The surface covered by the binder ran along a helix, over the arginine-rich stretch at its end and onto the neighbouring strands, mixing small nonpolar patches with charged side chains and exposed backbone. It belonged to 2-amino-4-hydroxy-6-hydroxymethyldihydropteridine diphosphokinase from Bacillota, an enzyme of folate biosynthesis.

Target sequence: MADYYIGLGANLGDRESLLAAAIREIRKIPGLTVSALSSLYETPPWGKTDQPVFYNAVVAVETQLPPERMLHLCLAVEAKLGRVRREKWGARTIDLDILWHRRDVHTAELQIPHPYLTERAFVLVPLCELSPQLPIKGKRASEWLSLLPDAEKIKK

Starting binder, 65 residues: RKEELEEELRKVMEFFIEMQEILLQLVESPGTSPEARRKFIRAAARVRRMRKRAIREFSRALEEQ

Computed backbone of the complex, before any changes:
């Protein structure tokens, strides 16, 4: 069981390269160790199958950084990687969501566990790859996943 | 039509990314009080939520093409 689980999502541009860049930026953070990476998963957007797909992964991290600092660092990685020069293909978008931490957080700027953690197969599938027994709101991650009808749509 | 939607999304995303970056620069400024720092992080998180909403809405519009 890691200190944090971070969800990574990309839906524009070269999504595989963007996810790899996000992992590299996370690894550069002082006092933080990436202890596990999930496989890369494809998720269709909003039910339609012929539209751009999301690429999702989960990273497990070990760190003593408090949640507010983690939020700041995730926001900074998003901003750094979301910038695109004008002479190149348009804006790229990468999302880093703090999914889980050993201690719950409920502030104006941050909710941990993530509000949609138990409702989204594209998060629970990669999370369960890393930690199927992770306790979330009184159930294991695998139990939450078993309640979602769309889990079969998430492909590696 | 699709090209117009993608260009509009590109402009909107550039704006939100720039706003998020500026707010984080204020967070990192040596003169920023702890109270101001929290407010700037909160604002950056709000801008992030607006950015995610915009992507969702444009993705829906692209599906309708």
């Amino acid at each position: 069981m890691a200190d944090y689980y971070i969800g990574l999502g990309a839906n524009l541009g070269d999504r595989e390269s963007l996810l790899a860049a996000a992992i590299r930026e996370i690894r550069k953070i002082p006092g933080l160790t990436v202890s596990a990476l999930s496989s890369l998963y494809e998720t269709p957007p909003w039910g339609k199958t012929d539209q751009p797909v999301f690429y999702n992964a989960v990273v497990a991290v070990e760190t003593q950084l408090p949640p507010e600092r983690m939020l700041h660092l995730c926001l900074a990685v998003e901003a750094k990687l979301g910038r695109v020069r004008r002479e190149k293909w348009g804006a790229r978008t990468i999302d880093l969501d703090i999914l889980w931490h050993r201690r719950d957080v409920h502030t104006a700027e941050l909710q941990i566990p993530h509000p949609y953690l138990t409702e989204r197969a594209f998060v629970l599938v990669p999370l369960c790859e890393l930690s199927p027994q992770l306790p979330i709101k009184g159930k294991r991650a695998s139990e939450w996943l078993s309640l979602l009808p769309d889990a079969e749509k998430i492909k590696k | 039509r699709k090209e117009e939607l993608e260009e509009e999304l590109r402009k909107v995303m550039e704006f939100f990314i720039e706003m998020q970056e500026i707010l984080l620069q204020l967070v990192e400024s040596p003169g920023t009080s702890p109270e101001a720092r929290r407010k700037f992080i909160r604002a950056a998180a709000r801008v992030r939520r607006m950015r995610k909403r915009a992507i969702r809405e444009f993705s829906r519009a692209l599906e309708e093409q």

All structures and outcomes here came from computed predictions of the interface, with no affinity measured.

Initially, the binder's first helix laid Ile17, Gln20 and Leu24 along the target helix, between target Leu75 and Gly82. Its second helix offered Arg48, Arg51 and Lys52 to an acidic patch formed by target Glu78, Asp95 and Asp97. Each variant was made from the best design so far, called the template.

The substitutions E14D and E21N, both in the first helix, left predicted binding unchanged. Binder Asp14 gained a salt bridge to target Arg85, while position 21 gave up its bridge to target Arg83 and rested against Ala79 instead. The gain and loss may have cancelled, and the starting design remained the template.

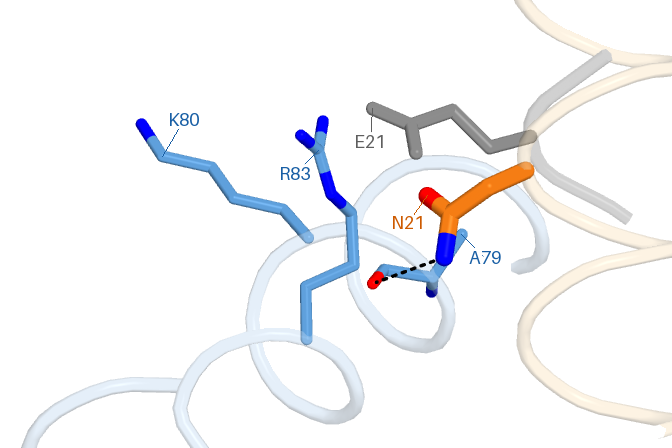
E21N beside target Ala79, Lys80 and Arg83, with the old side chain gray, the new one orange and target residues blue. Throughout, dashed lines are the polar contacts of just the one model drawn; the description keeps to bonds found in a majority of the models.

I17Y with Q25E was predicted to boost binding. Binder Ile17 had touched target Ala79 and Gly82; the longer tyrosine lay across target Glu78, Gly82 and Thr93 and hydrogen-bonded to the backbone of Ile94. Glycine leaves a shallow hollow on a helix, which plausibly suited a flat ring. Binder position 25 made no lasting contact in either form, although its contribution was not isolated. Both substitutions entered the template.

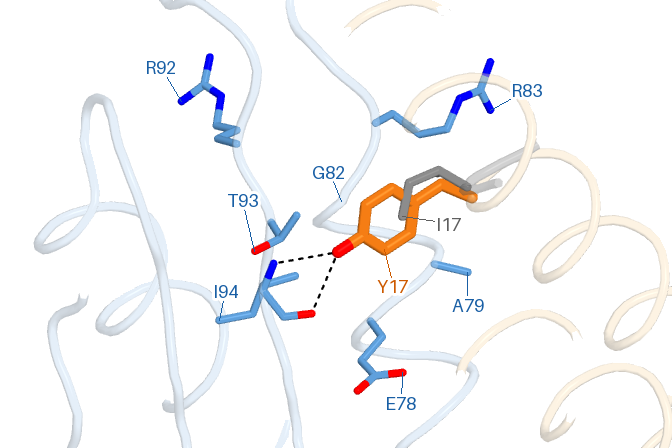
I17Y among target residues including Glu78, Gly82, Thr93 and Ile94.

Predicted binding was unchanged by R10M and R42N. Binder position 10 moved from target Val84 to Ala91, and position 42, in the second helix, stayed against target Glu109 but lost the salt bridge. New nonpolar contacts, including those of binder Met13 with target Leu12 and Ala91, may have compensated. Neither substitution was kept.

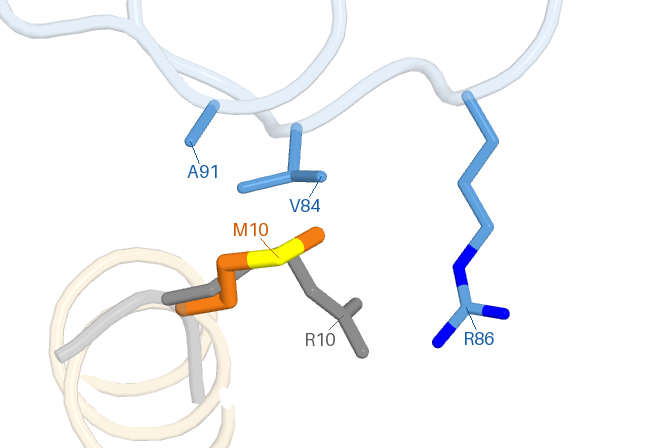
R10M near target Val84, Arg86 and Ala91.

E21G alone was predicted to boost binding greatly, and this variant became the template. Glycine surrendered the salt bridge to target Arg83 and only grazed the surface, but binder Glu25 took over the pairing. Binder Tyr17 also settled against target Ile94, and binder Ile41 against target His72. Removing the side chain probably let the helices fit more closely. The earlier asparagine had been bulkier and had lacked Glu25 as a replacement partner for the arginine.

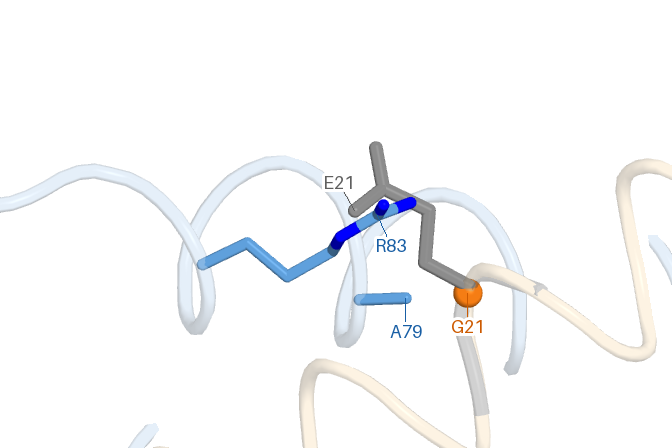
E21G opposite target Ala79 and Arg83.

With Q20Y and R56I, predicted binding was sharply reduced. Binder Gln20 had hydrogen-bonded to target Glu78 and the backbone of Leu75, whereas tyrosine kept only the contact with target Ala79. Binder Tyr17 also lost its hold on target Glu78 and Ile94. Since binder position 56 had no regular partner before or after, replacing the amide with a bulky ring was the likelier cause. The template stood.

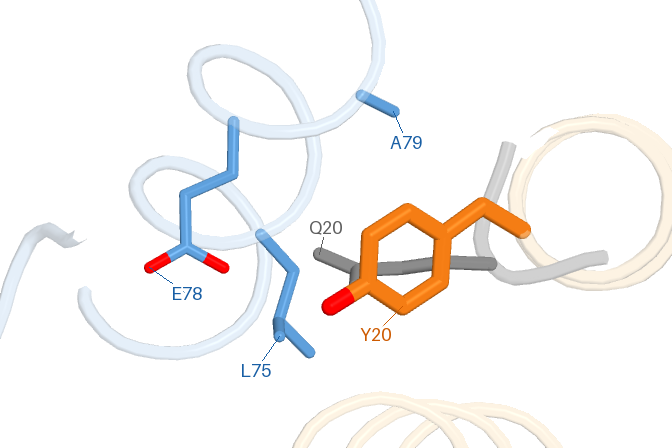
Q20Y with target Leu75, Glu78 and Ala79.

A44S, in the second helix, was expected to hurt binding and was dropped. Alanine and serine both merely brushed target Leu75, so the contacts did not explain the result. A hydroxyl beside a nonpolar patch, or serine's weaker preference for helices, might have been responsible.

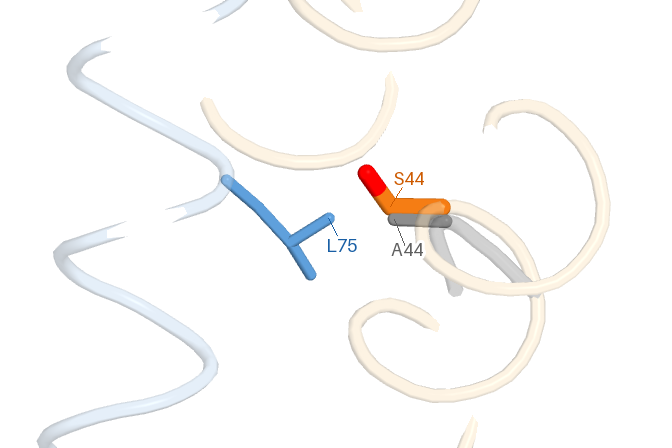
A44S next to target Leu75.

The pair R10E and Y17D was predicted to diminish binding severely. Binder position 10 lost only a marginal touch on target Ala91. Aspartate at 17, however, abandoned the tyrosine's broad footing between helix and strand and paired with target Arg86. The whole binder shifted, and its Gln20 lost the hydrogen bonds to target Leu75 and Glu78. A short, charged side chain seemed unable to replace the ring as an anchor, and the variant was discarded.

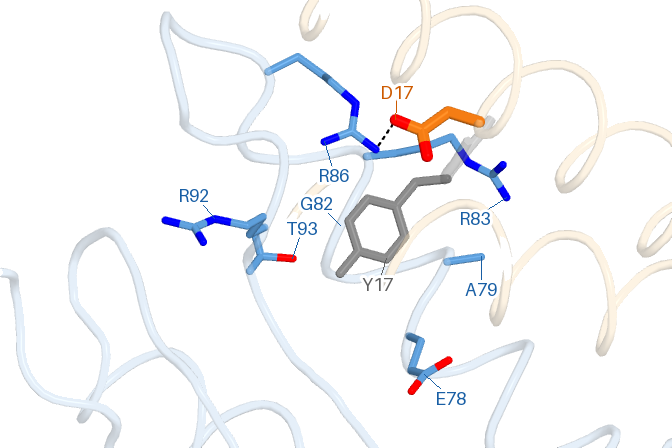
Y17D amid target residues including Gly82, Arg83, Arg86 and Thr93.

Q20N and E25D, each shortening a side chain by one carbon, greatly reduced predicted binding and were not retained. Binder Asn20 scarcely reached target Leu75 and made none of the glutamine's hydrogen bonds. Binder Asp25 fell short of a salt bridge with target Arg83, which also parted from binder Glu18. The functional groups were the same, which pointed to reach as the requirement at one or both positions.

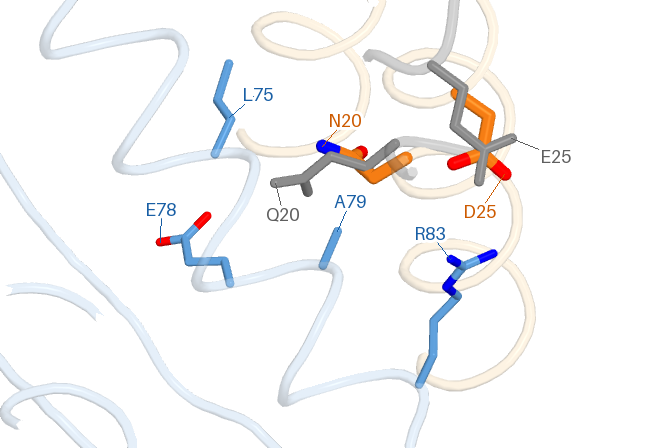
Q20N and E25D with target Leu75, Glu78, Ala79 and Arg83.

I41W was expected to hurt binding badly. Binder Ile41 had sat against target Leu71 and His72, and tryptophan extended that footprint to target Leu75 and Glu109. Yet binder Val27 lost contact with target His72. The large indole may have wedged the neighbouring surfaces apart even as it touched more of the target itself. Isoleucine stayed.

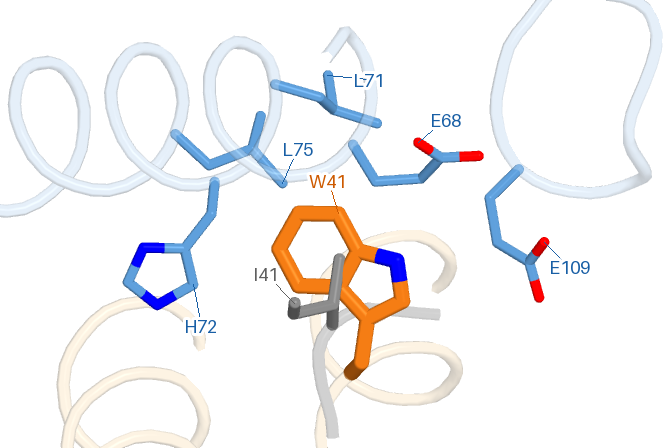
I41W among target Glu68, Leu71, His72, Leu75 and Glu109.

Predicted binding improved with R48K and I55F, and both were carried forward. Binder Lys48 reproduced the arginine's contacts, including salt bridges to target Glu78 and Asp97 and a hydrogen bond to the backbone of Leu96. Binder Phe55 kept the isoleucine's contact with target Thr93 and added target Phe54. This aromatic packing was a plausible, though unisolated, source of the gain, which came despite binder Arg51 losing its bridge to target Glu78.

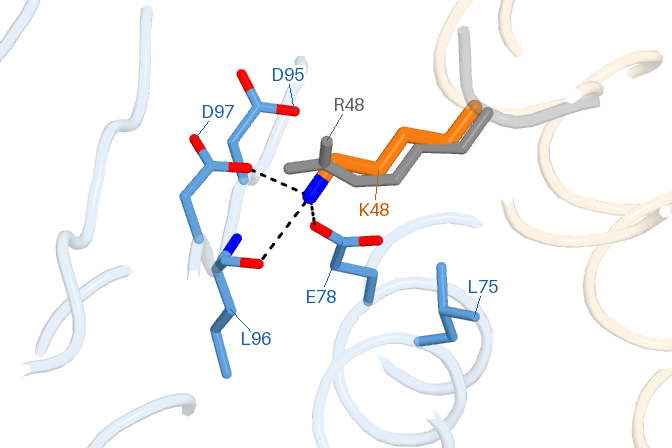
R48K facing target Leu75, Glu78, Asp95, Leu96 and Asp97.

A variant combining E14D with M50I left predicted binding about the same and was set aside. Binder Glu14 had formed a salt bridge with target Arg85, which the shorter aspartate did not maintain here, and binder position 50 engaged the target in neither form. That bridge appeared dispensable in this template.

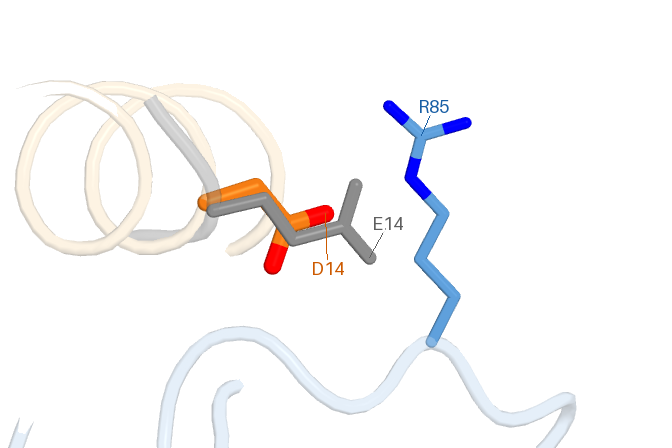
E14D beside target Arg85.

E14Q with R51T was predicted to diminish binding greatly. Binder Gln14 exchanged the bridge to target Arg85 for a hydrogen bond to the backbone of Arg83, while binder Thr51 lost the arginine's bridge to target Asp95 and found no other partner. Because losing the bridge at position 14 had just been tolerated, suspicion fell mainly on position 51. The template was kept.

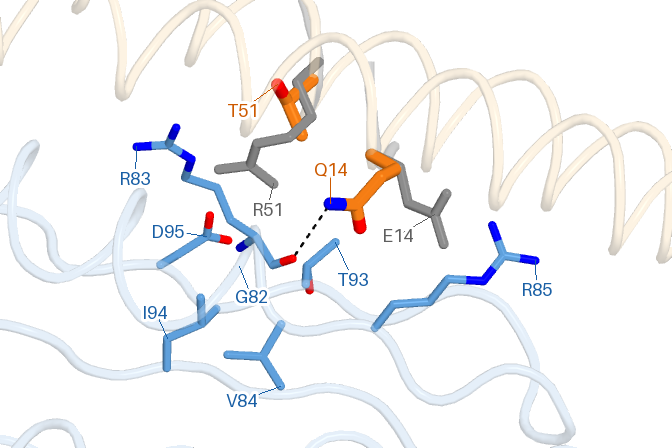
E14Q and R51T with target residues including Arg83, Arg85 and Asp95.

R10D together with E14D was expected to help binding, and the pair joined the template. Binder Arg10 had lain on target Gly90 and Ala91, with its positive charge close to target Arg85. Aspartate instead formed a salt bridge with target Arg92, leaned on Arg86 and made a backbone hydrogen bond with Arg85. Binder Asp14 now paired with target Arg86 as well as Arg85. E14D had twice appeared without benefit, so the charge reversal at 10 probably mattered, perhaps by letting the aspartates engage this basic stretch jointly.

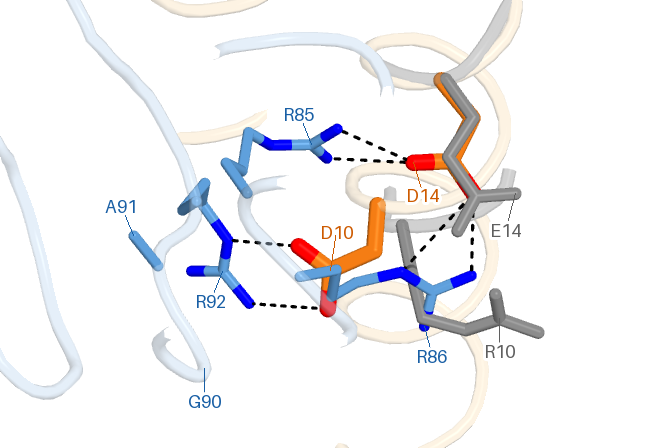
R10D and E14D near target Arg85, Arg86, Gly90, Ala91 and Arg92.

D10L and R49K reduced predicted binding and were not adopted. Binder Leu10 touched target Arg86 and Ala91 but lost the bridge to Arg92 and the hydrogen bond with Arg85. Binder position 49 gave up only a glancing approach to target Ala108 and Glu109. Nonpolar contact at 10 seemed a poor exchange for charge pairing.

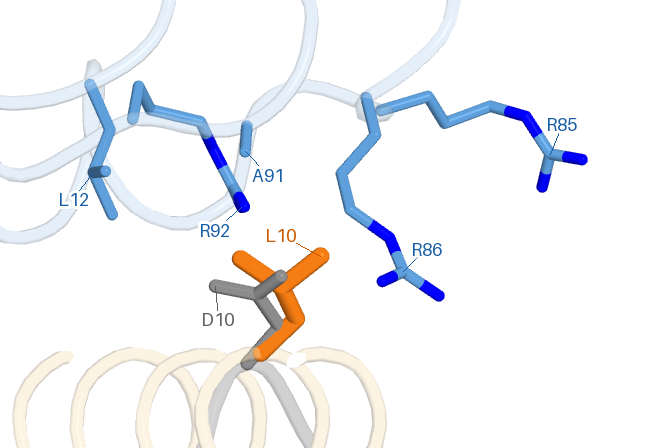
D10L with target Leu12, Arg85, Arg86, Ala91 and Arg92.

Y17F made no appreciable difference to predicted binding. Without the hydroxyl, the binder lost its hydrogen bond to the backbone of target Ile94, but the ring covered the same residues and also met target Glu78. This suggested that the value of position 17 lay chiefly in aromatic packing. The template retained tyrosine.

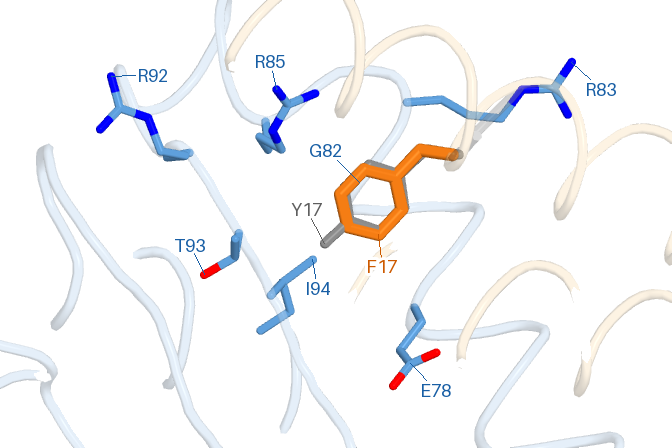
Y17F among target residues including Glu78, Gly82, Thr93 and Ile94.

After K52N, predicted binding was essentially unchanged. Binder Lys52 had formed a salt bridge with target Asp97, whereas asparagine only skimmed target Asp95. Binder Lys48 also paired with target Asp97, which may have made the lost bridge redundant. The substitution was not carried forward.

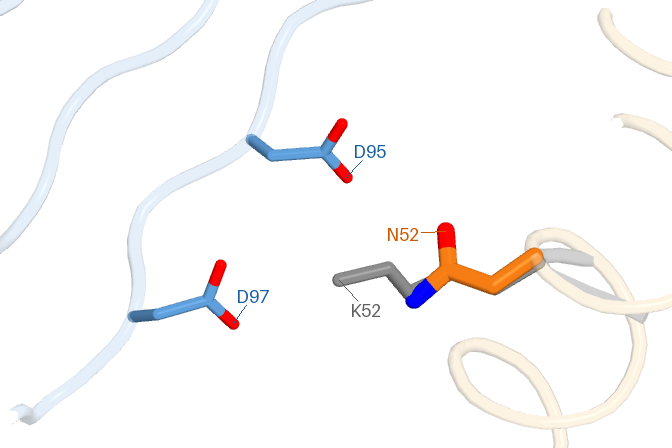
K52N opposite target Asp95 and Asp97.

D10E and V27T were predicted to diminish binding, leaving the template in place. Binder Glu10 paired with target Arg86 and gave up the aspartate's links to Arg85 and Arg92, while binder Asp14 lost its own bridge to that same Arg86. Binder Thr27 replaced valine's packing against target His72 with a hydrogen bond, as binder Glu28 lost its bond to the histidine. Each new side chain seemed to take a neighbour's partner, and either could have caused the decline.

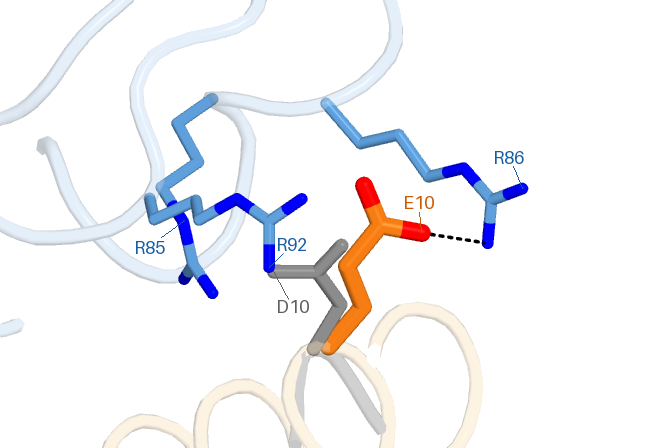
D10E beside target Arg85, Arg86 and Arg92.

L9R with K11R was expected to hurt binding severely, and neither was kept. Binder Leu9 had rested against target Arg92, but arginine there turned to target Leu12; binder position 11 remained at the fringe of target Arg86. Binder Asp10 lost its links to target Arg85 and Arg92, and binder Asp14 its bridge to Arg85. Added positive charge at 9 probably disrupted the pairing with this basic surface.

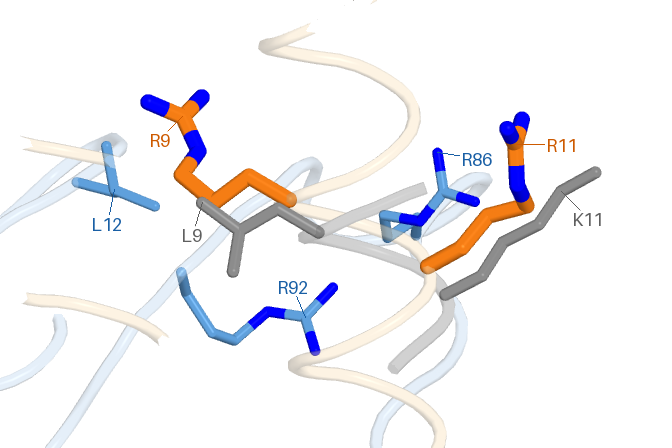
L9R and K11R near target Leu12, Arg86 and Arg92.

The best design overall was the template established by R10D and E14D, which also carried I17Y, E21G, Q25E, R48K and I55F. Its predicted binding was greatly improved over the start, and its interface was modelled with confidence.

Final binder: RKEELEEELDKVMDFFYEMQGILLELVESPGTSPEARRKFIRAAARVKRMRKRAFREFSRALEEQ

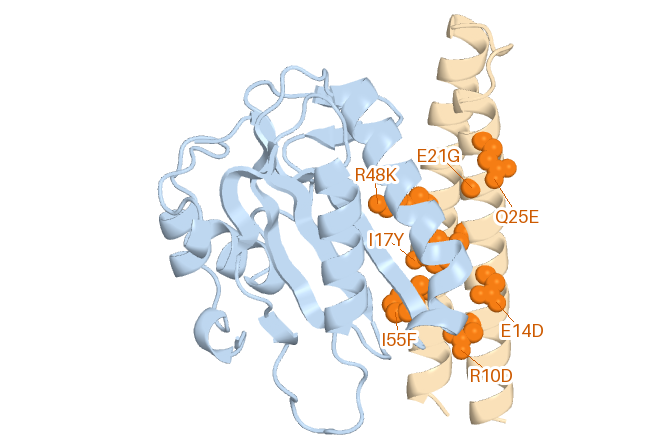
The whole final complex, with the target pale blue, the binder pale orange and the side chains that differ from the start as orange spheres.

Taken together, the predictions favored a close fit between the binder's first helix and the target helix. That meant an aromatic ring at binder position 17 over target Gly82, a glutamine at 20 long enough to reach target Glu78 and the Leu75 backbone, and glycine at 21, with glutamate at 25 to meet target Arg83. On the second helix, they favored isoleucine at 41, alanine at 44 and, less certainly, phenylalanine at 55 against target Phe54.

Around this core, the preferred charges complemented the target's: aspartates at binder positions 10 and 14 for target Arg85, Arg86 and Arg92, and long basic side chains at 48 and 51 for target Glu78, Asp95 and Asp97. The salt bridges from binder positions 42 and 52 and the hydroxyl at 17 appeared optional. The predictions argued against tryptophan at 41 and serine at 44 and, on the evidence of paired substitutions, against a shorter or bulkier residue at 20, aspartate at 17, a short neutral residue at 51 and positive charge at 9 or 10.